Shaping a minibinder against indole-3-glycerol-phosphate synthase

The surface covered by the binder, on indole-3-glycerol-phosphate synthase from Bacillota, consisted of largely hydrophobic strands bordered by helices and loops carrying several charged side chains. A 63-residue minibinder lay across it, pairing two of its own strands with the target's backbone. All structures and binding outcomes here are predictions from a modelled interface, not measurements.

Target sequence: MLLIVAILTDQQLRDYRQLAEKLGMHAIVEAYTAAEVTRALQSGAKIIGINNRNLKDFRVDFTNSLKLRAMVPDNIPVVAESGIKTQEDVEKLAAAGFNAILIGETLMRSNQKKQLIAAFKERA

Starting binder sequence: RYYEFKVKIDGEYYLFVIDEDNFGYNEETDYYVALLLLKLKGKFYLVTFYANEDESFSEIKEL

Backbone model:
């Protein structure tokens, strides 16, 4: 279940996350700003997604997730979303300790898949 | 638009909700496709998400 911090209250975040867990599902709490990451952590998030796309203006900044990664404790799995376009992007995110990287299929064409997978496994 | 995918990984269910902007169109299969490289509990997975106007589904492969 995706819980978007930008559109939910702190109580909704907590309640919806707890409900998903009672139903046997893992909730991903998605954040874009540092303040939203703080809210996700305070809500008790067990998985955090950091989106590189601003939901208000739709602009994409690949470095956003890299800048915010340090705010999330290592025991909380973290997902990087949006703006991942190159093998170098994958290597940077994996080296920074991201547990998951969401990529468009165009980037993962068969001639690149093996290299991207190897880079992720080596650095994560 | 968001697409929802329920994926079973190592005995547990995960709900992925993915913005359409994360998908790339594949002309050979006529599906929008997104890929998730995932490390979970020391294991590595590739999750492939497929979507079009009529359906959405996923595949998972342990790497």
């Amino acid at each position: 279940m995706l819980l978007i911090v930008a559109i939910l209250t702190d109580q909704q975040l907590r309640d919806y996350r707890q409900l998903a867990e009672k139903l046997g599902m893992h909730a991903i709490v998605e954040a874009y700003t540092a303040a939203e990451v703080t809210r996700a952590l305070q809500s008790g998030a067990k998985i955090i997604g950091i989106n590189n796309r601003n939901l208000k203006d739709f602009r994409v900044d690949f470095t956003n997730s890299l800048k915010l990664r340090a705010m999330v404790p290592d025991n909380i799995p973290v997902v990087a979303e949006s703006g991942i376009k190159t093998q170098e992007d994958v290597e940077k995110l994996a080296a920074a300790g991201f547990n998951a990287i969401l990529i468009g299929e165009t980037l993962m064409r068969s001639n690149q898949k093996k290299q991207l997978i190897a880079a992720f496994k080596e650095r994560a | 638009r968001y697409y929802e995918f329920k994926v079973k990984i190592d005995g547990e269910y995960y709900l992925f909700v993915i913005d359409e902007d994360n998908f790339g169109y594949n002309e050979e299969t006529d599906y929008y496709v997104a890929l998730l490289l995932l490390k979970l509990k020391g294991k590595f997975y590739l999750v492939t998400f497929y979507a079009n106007e009529d359906e959405s589904f996923s595949e998972i492969k342990e790497l």

The binder's second strand ran beside target H26, and its fourth followed the target from N99 to E105. Each round altered the best design so far, called the template, and was compared with it.

Round 1 introduced L37Q into the fourth strand and ranked far worse. Leucine had rested against target I103 and F120 while its backbone bonded to I101. With glutamine, the binder could not be placed reliably on the target. A polar amide probably suited this hydrophobic patch poorly, and leucine was retained.

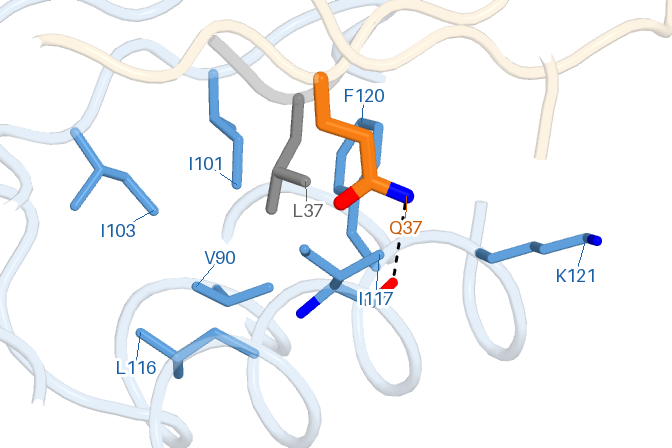
Binder L37Q near target I101, I103 and F120, with the old side chain gray, the new one orange and target residues blue. Each close-up shows one of several predicted models, with close polar atoms joined by dashes; the text follows the consensus of the predictions, so the two can differ.

In round 2, the second-strand substitution V17I was predicted to be tolerated. Valine had touched target L2, and the longer isoleucine also reached M1. The added contact brought no evident advantage, so the template stood.

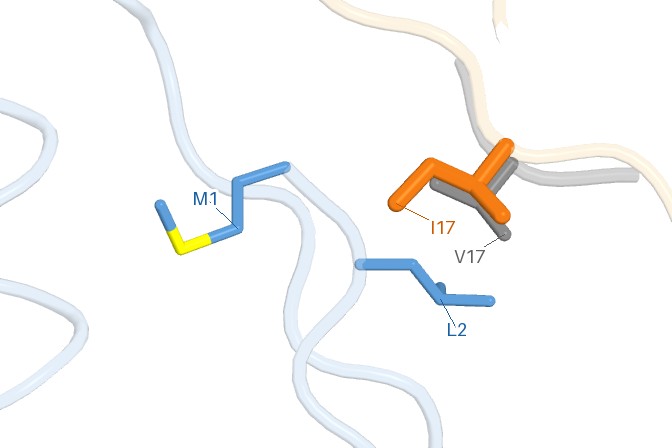
Binder V17I beside target M1 and L2.

Round 3 combined D21R/L38M and was expected to enhance affinity. In a binder loop, D21 had formed a salt bridge with target R53. Arginine instead lay against R53, despite their like charges, and reached target F58. On the fourth strand, methionine touched target A100 as leucine had. Elsewhere, binder N26 gained a hydrogen bond to target E105, and binder Y13 and V17 met target M25 and M1, although binder L37 lost its packing against I103. The F58 contact may have helped, but neither substitution was tested alone. Both entered the template.

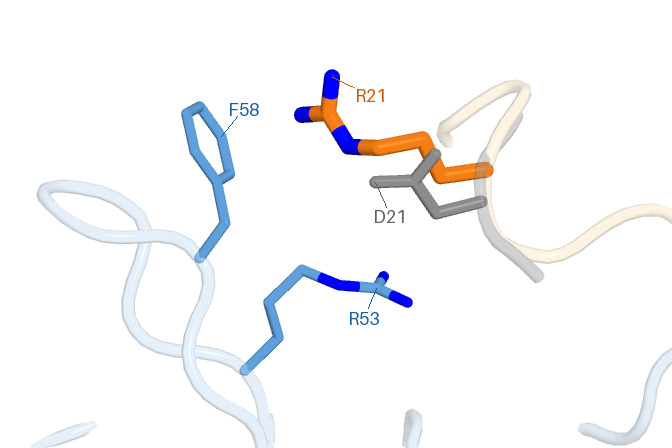
Binder D21R beside target R53 and F58.

Round 4 made N22D in the same loop, and it ranked better. Asparagine had simply rested on target L102. Aspartate kept that contact and added a salt bridge to target R53 and a hydrogen bond to S82. A carboxylate of nearly the same size apparently satisfied both polar neighbours, and it was carried forward.

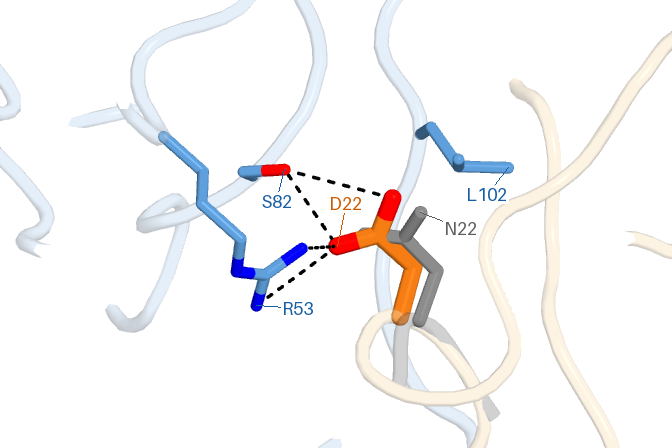
Binder N22D among target R53, S82 and L102.

The reversions R21D/M38L, in round 5, were expected to reduce affinity. Aspartate lost target F58 and only grazed R53, without recovering its original salt bridge, perhaps because binder D22 now engaged that charge. Leucine still touched target A100, while binder E4 lost a hydrogen bond to the backbone of target M1. The two effects could not be separated, and the template kept R21 and M38.

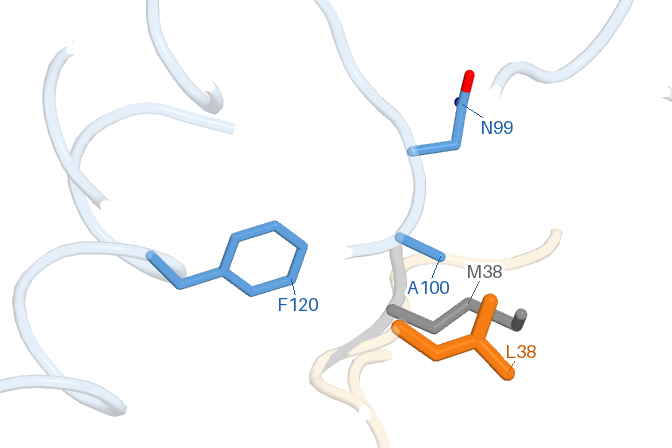
Binder M38L near target N99, A100 and F120.

Round 6 tried I9V in the first strand and left the ranking about the same. Neither side chain made lasting contact with the target, which probably explained why removing one carbon mattered little. Isoleucine stayed.

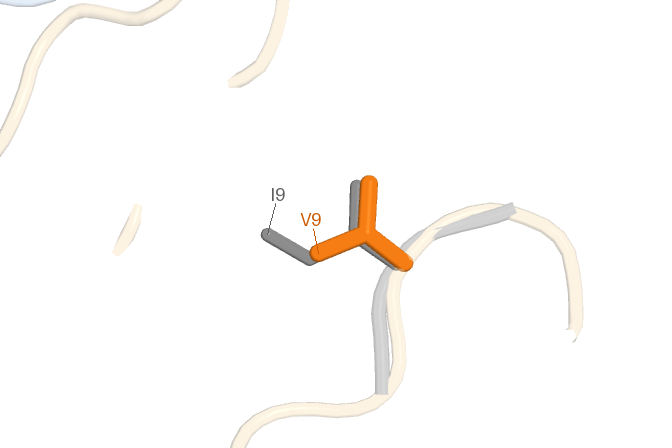
Binder I9V, with no target residue near enough to show.

In round 7, I18V was predicted to be neutral. This second-strand isoleucine had leaned on target L102, which the shorter valine scarcely reached. Binder D22 and L36 also covered L102 and may have made the loss affordable. The template was unchanged.

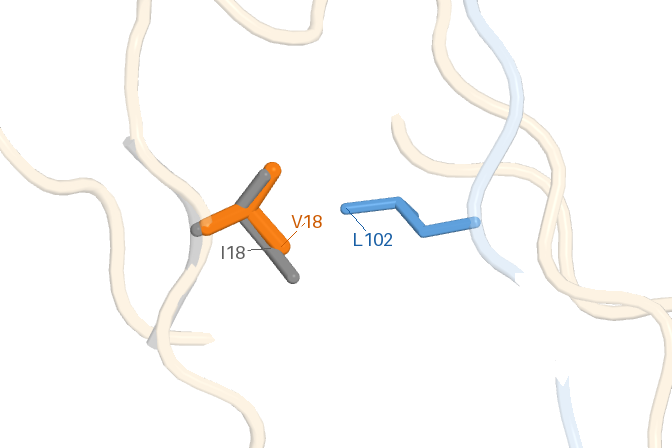
Binder I18V beside target L102.

Round 8 paired V17W/F44Y and ranked level with the template. Where valine had met only target L2, tryptophan spread over M1, L2, L3, A27 and I28 and bonded to the M1 backbone. On the fifth strand, tyrosine preserved phenylalanine's contacts with target F120 and K121 and added hydrogen bonds to the backbone of K121 and A124. Binder E4 lost its bond to M1, but the contacts did not clearly explain why so many gains yielded nothing. Neither substitution was kept.

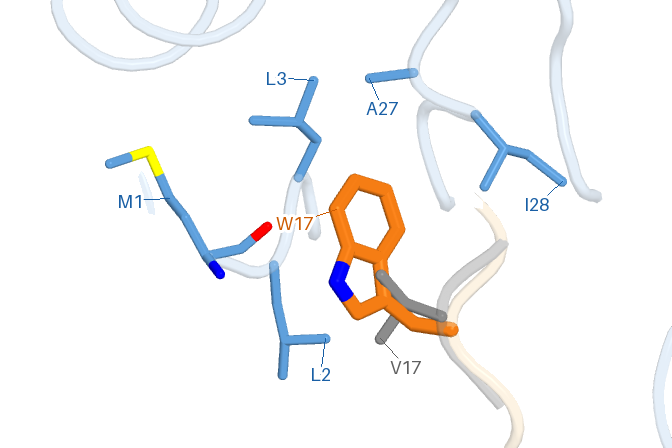
Binder V17W among target M1, L2, L3, A27 and I28.

Round 9 placed E4W in the first strand, a change predicted to be damaging. Glutamate had touched target M1 and hydrogen-bonded to its backbone, whereas tryptophan found no stable partner. Binder Y2 also lost target L2 and I4, and binder K6 lost M25. The bulky ring seemed to unsettle this strand's contacts, and E4 remained.

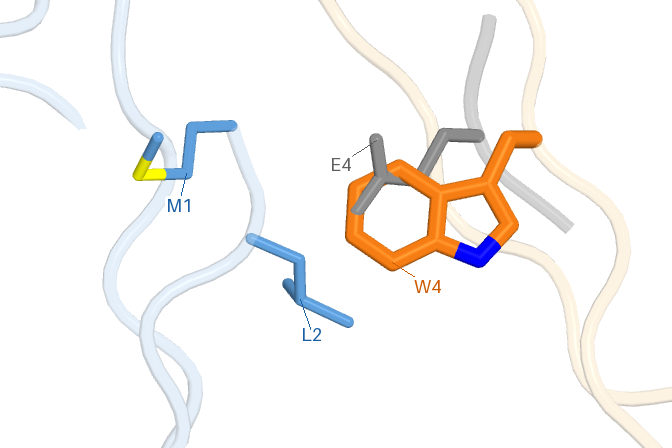
Binder E4W near target M1 and L2.

R21M, in round 10, was expected neither to help nor to hurt. Methionine lay against target R53 and F58 just as arginine had, without the like charge. This suggested that a long side chain mattered more here than a positive charge. The template kept arginine.

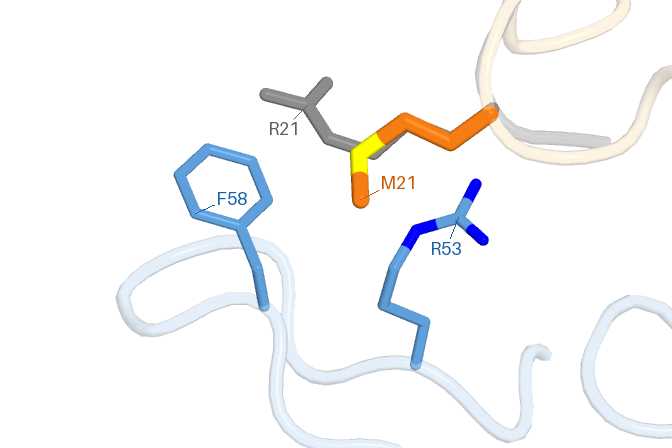
Binder R21M beside target R53 and F58.

Round 11 tested F44W, which was predicted to be tolerated. The larger ring held target F120 and K121 and extended to A124, but other contacts disappeared, including that of binder K39 with F120. Gains and losses may have cancelled, and phenylalanine stayed.

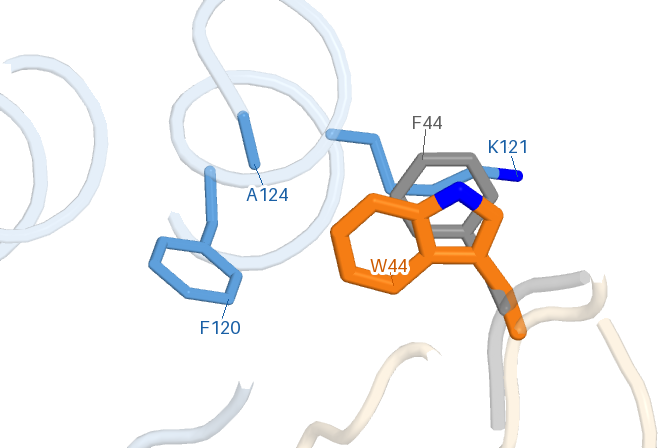
Binder F44W near target F120, K121 and A124.

In round 12, R21E/K39I ranked worse. Glutamate still touched target R53 but no longer F58. On the fourth strand, lysine had stretched across target F120 and A124 and hydrogen-bonded to the A124 backbone. Isoleucine kept the backbone pairing with target N99 and leaned on that residue, but gave up the more distant contacts. Either substitution could have been responsible, and both were discarded.

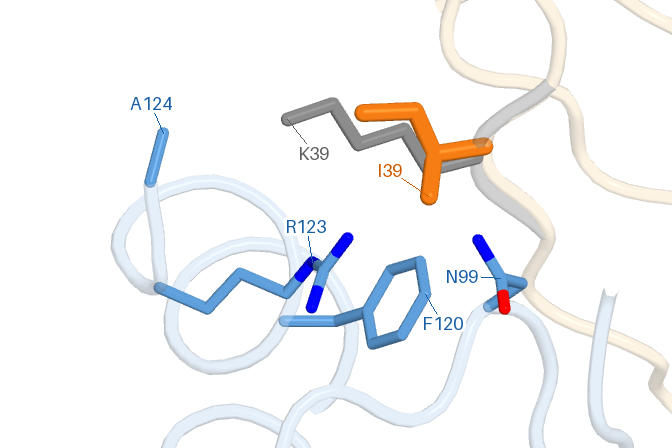
Binder K39I near target N99, F120 and A124.

Round 13 brought G24E into the third strand and was predicted to be advantageous. Glycine had only skimmed target G104, E105 and T106. Glutamate settled against G104 and T106, hydrogen-bonding to the backbone of E105 and T106 and to the T106 side chain. These residues lie at the start of a helix, where free backbone NH groups often welcome a carboxylate. Such capping plausibly outweighed the backbone hydrogen bonds lost by binder Y25 and V33. E24 joined the template.

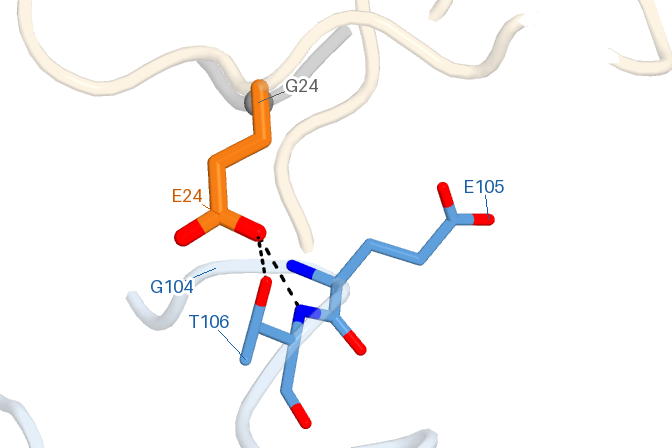
Binder G24E beside target G104, E105 and T106.

With V17S in round 14, expected affinity hardly moved. Serine exchanged valine's packing against target L2 for glancing contacts with M1, L2 and E30, while binder E4 gained a bond to the L2 backbone. Together with the earlier variants, this suggested a permissive position. Valine was retained.

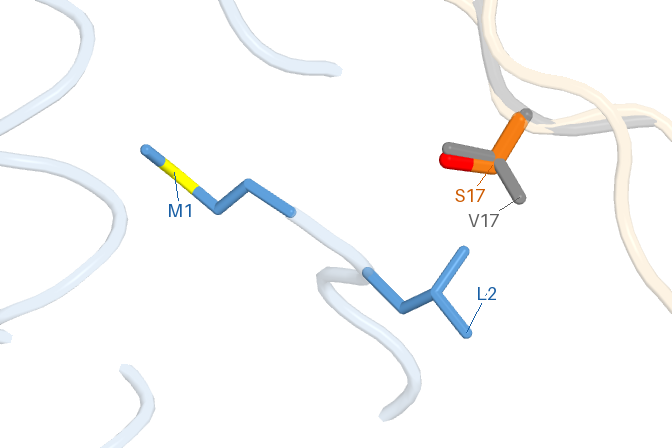
Binder V17S near target M1 and L2.

Round 15 made L15T in the second strand and was expected to reduce affinity sharply. Leucine's backbone had paired with target H26, whereas threonine merely brushed H26 and M1. Binder E4 lost its hold on target M1, and binder K6 lost M25. Since threonine has the same backbone groups, the leucine side chain probably helped position this part of the sheet. It stayed in the template.

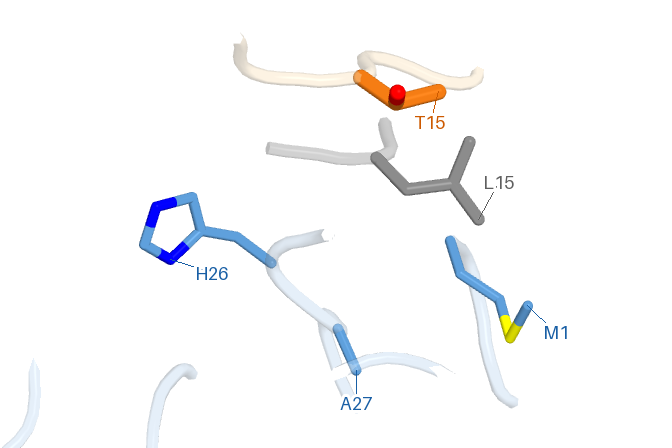
Binder L15T near target M1, H26 and A27.

In round 16, E4F was expected to hurt. Phenylalanine preserved glutamate's packing against target M1 and L2 but could not hydrogen-bond to the M1 backbone. Both aromatic replacements had lost this bond, which pointed to the polar interaction as the useful feature. The substitution was set aside.

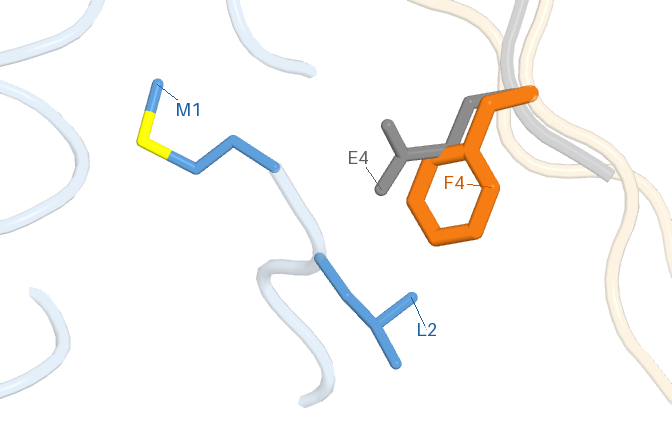
Binder E4F beside target M1 and L2.

Round 17 tried S58A in the sixth strand, with essentially no change in rank. Neither residue touched the target consistently, and a lost contact between binder L40 and target P77 had no evident cost. Serine remained.

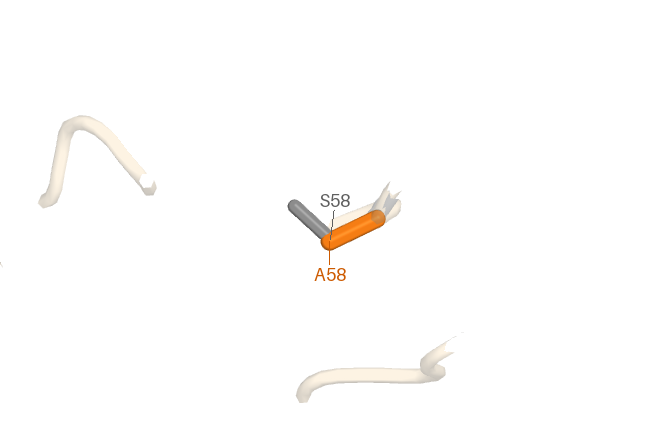
Binder S58A, with no target residue close enough to draw.

The best design was the template established in round 13. It carried D21R/N22D/G24E/L38M, had a confidently predicted interface and ranked far better than the starting binder.

Final binder sequence: RYYEFKVKIDGEYYLFVIDERDFEYNEETDYYVALLLMKLKGKFYLVTFYANEDESFSEIKEL

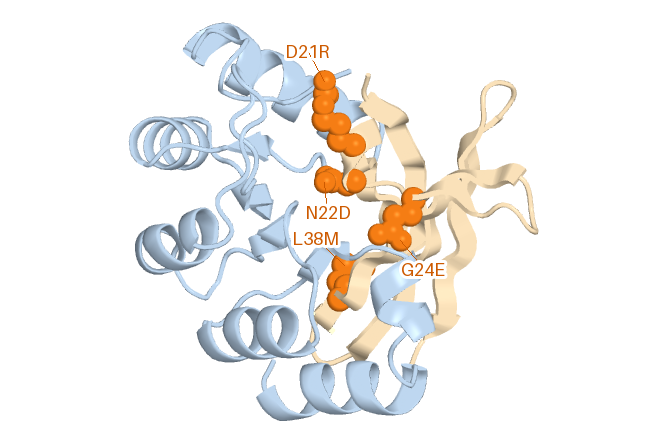
The whole final complex, with the target pale blue, the binder pale orange and side chains that differ from the start as orange spheres.

For this target, the predictions favored two backbone pairings: binder Y13 and L15 with target H26, and binder L35, L37 and K39 with target I103, I101 and N99. Leucine was strongly preferred to the polar replacements tried at binder positions 15 and 37. Around this core, the predictions favored acidic side chains with specific partners: E4 at the target M1 backbone, D22 at target R53 and S82, and E24 at the helix beginning with target E105 and T106.

Less certainly, binder position 21 suited a long side chain that reached target F58, and position 39 a lysine that reached target A124. Binder positions 9, 17, 18, 44 and 58 accepted the changes tried, although extra bulk at 17 and 44 offered no predicted gain. The substitutions to avoid were polar residues at 15 and 37, aromatic rings at 4 and, possibly, acidic residues at 21.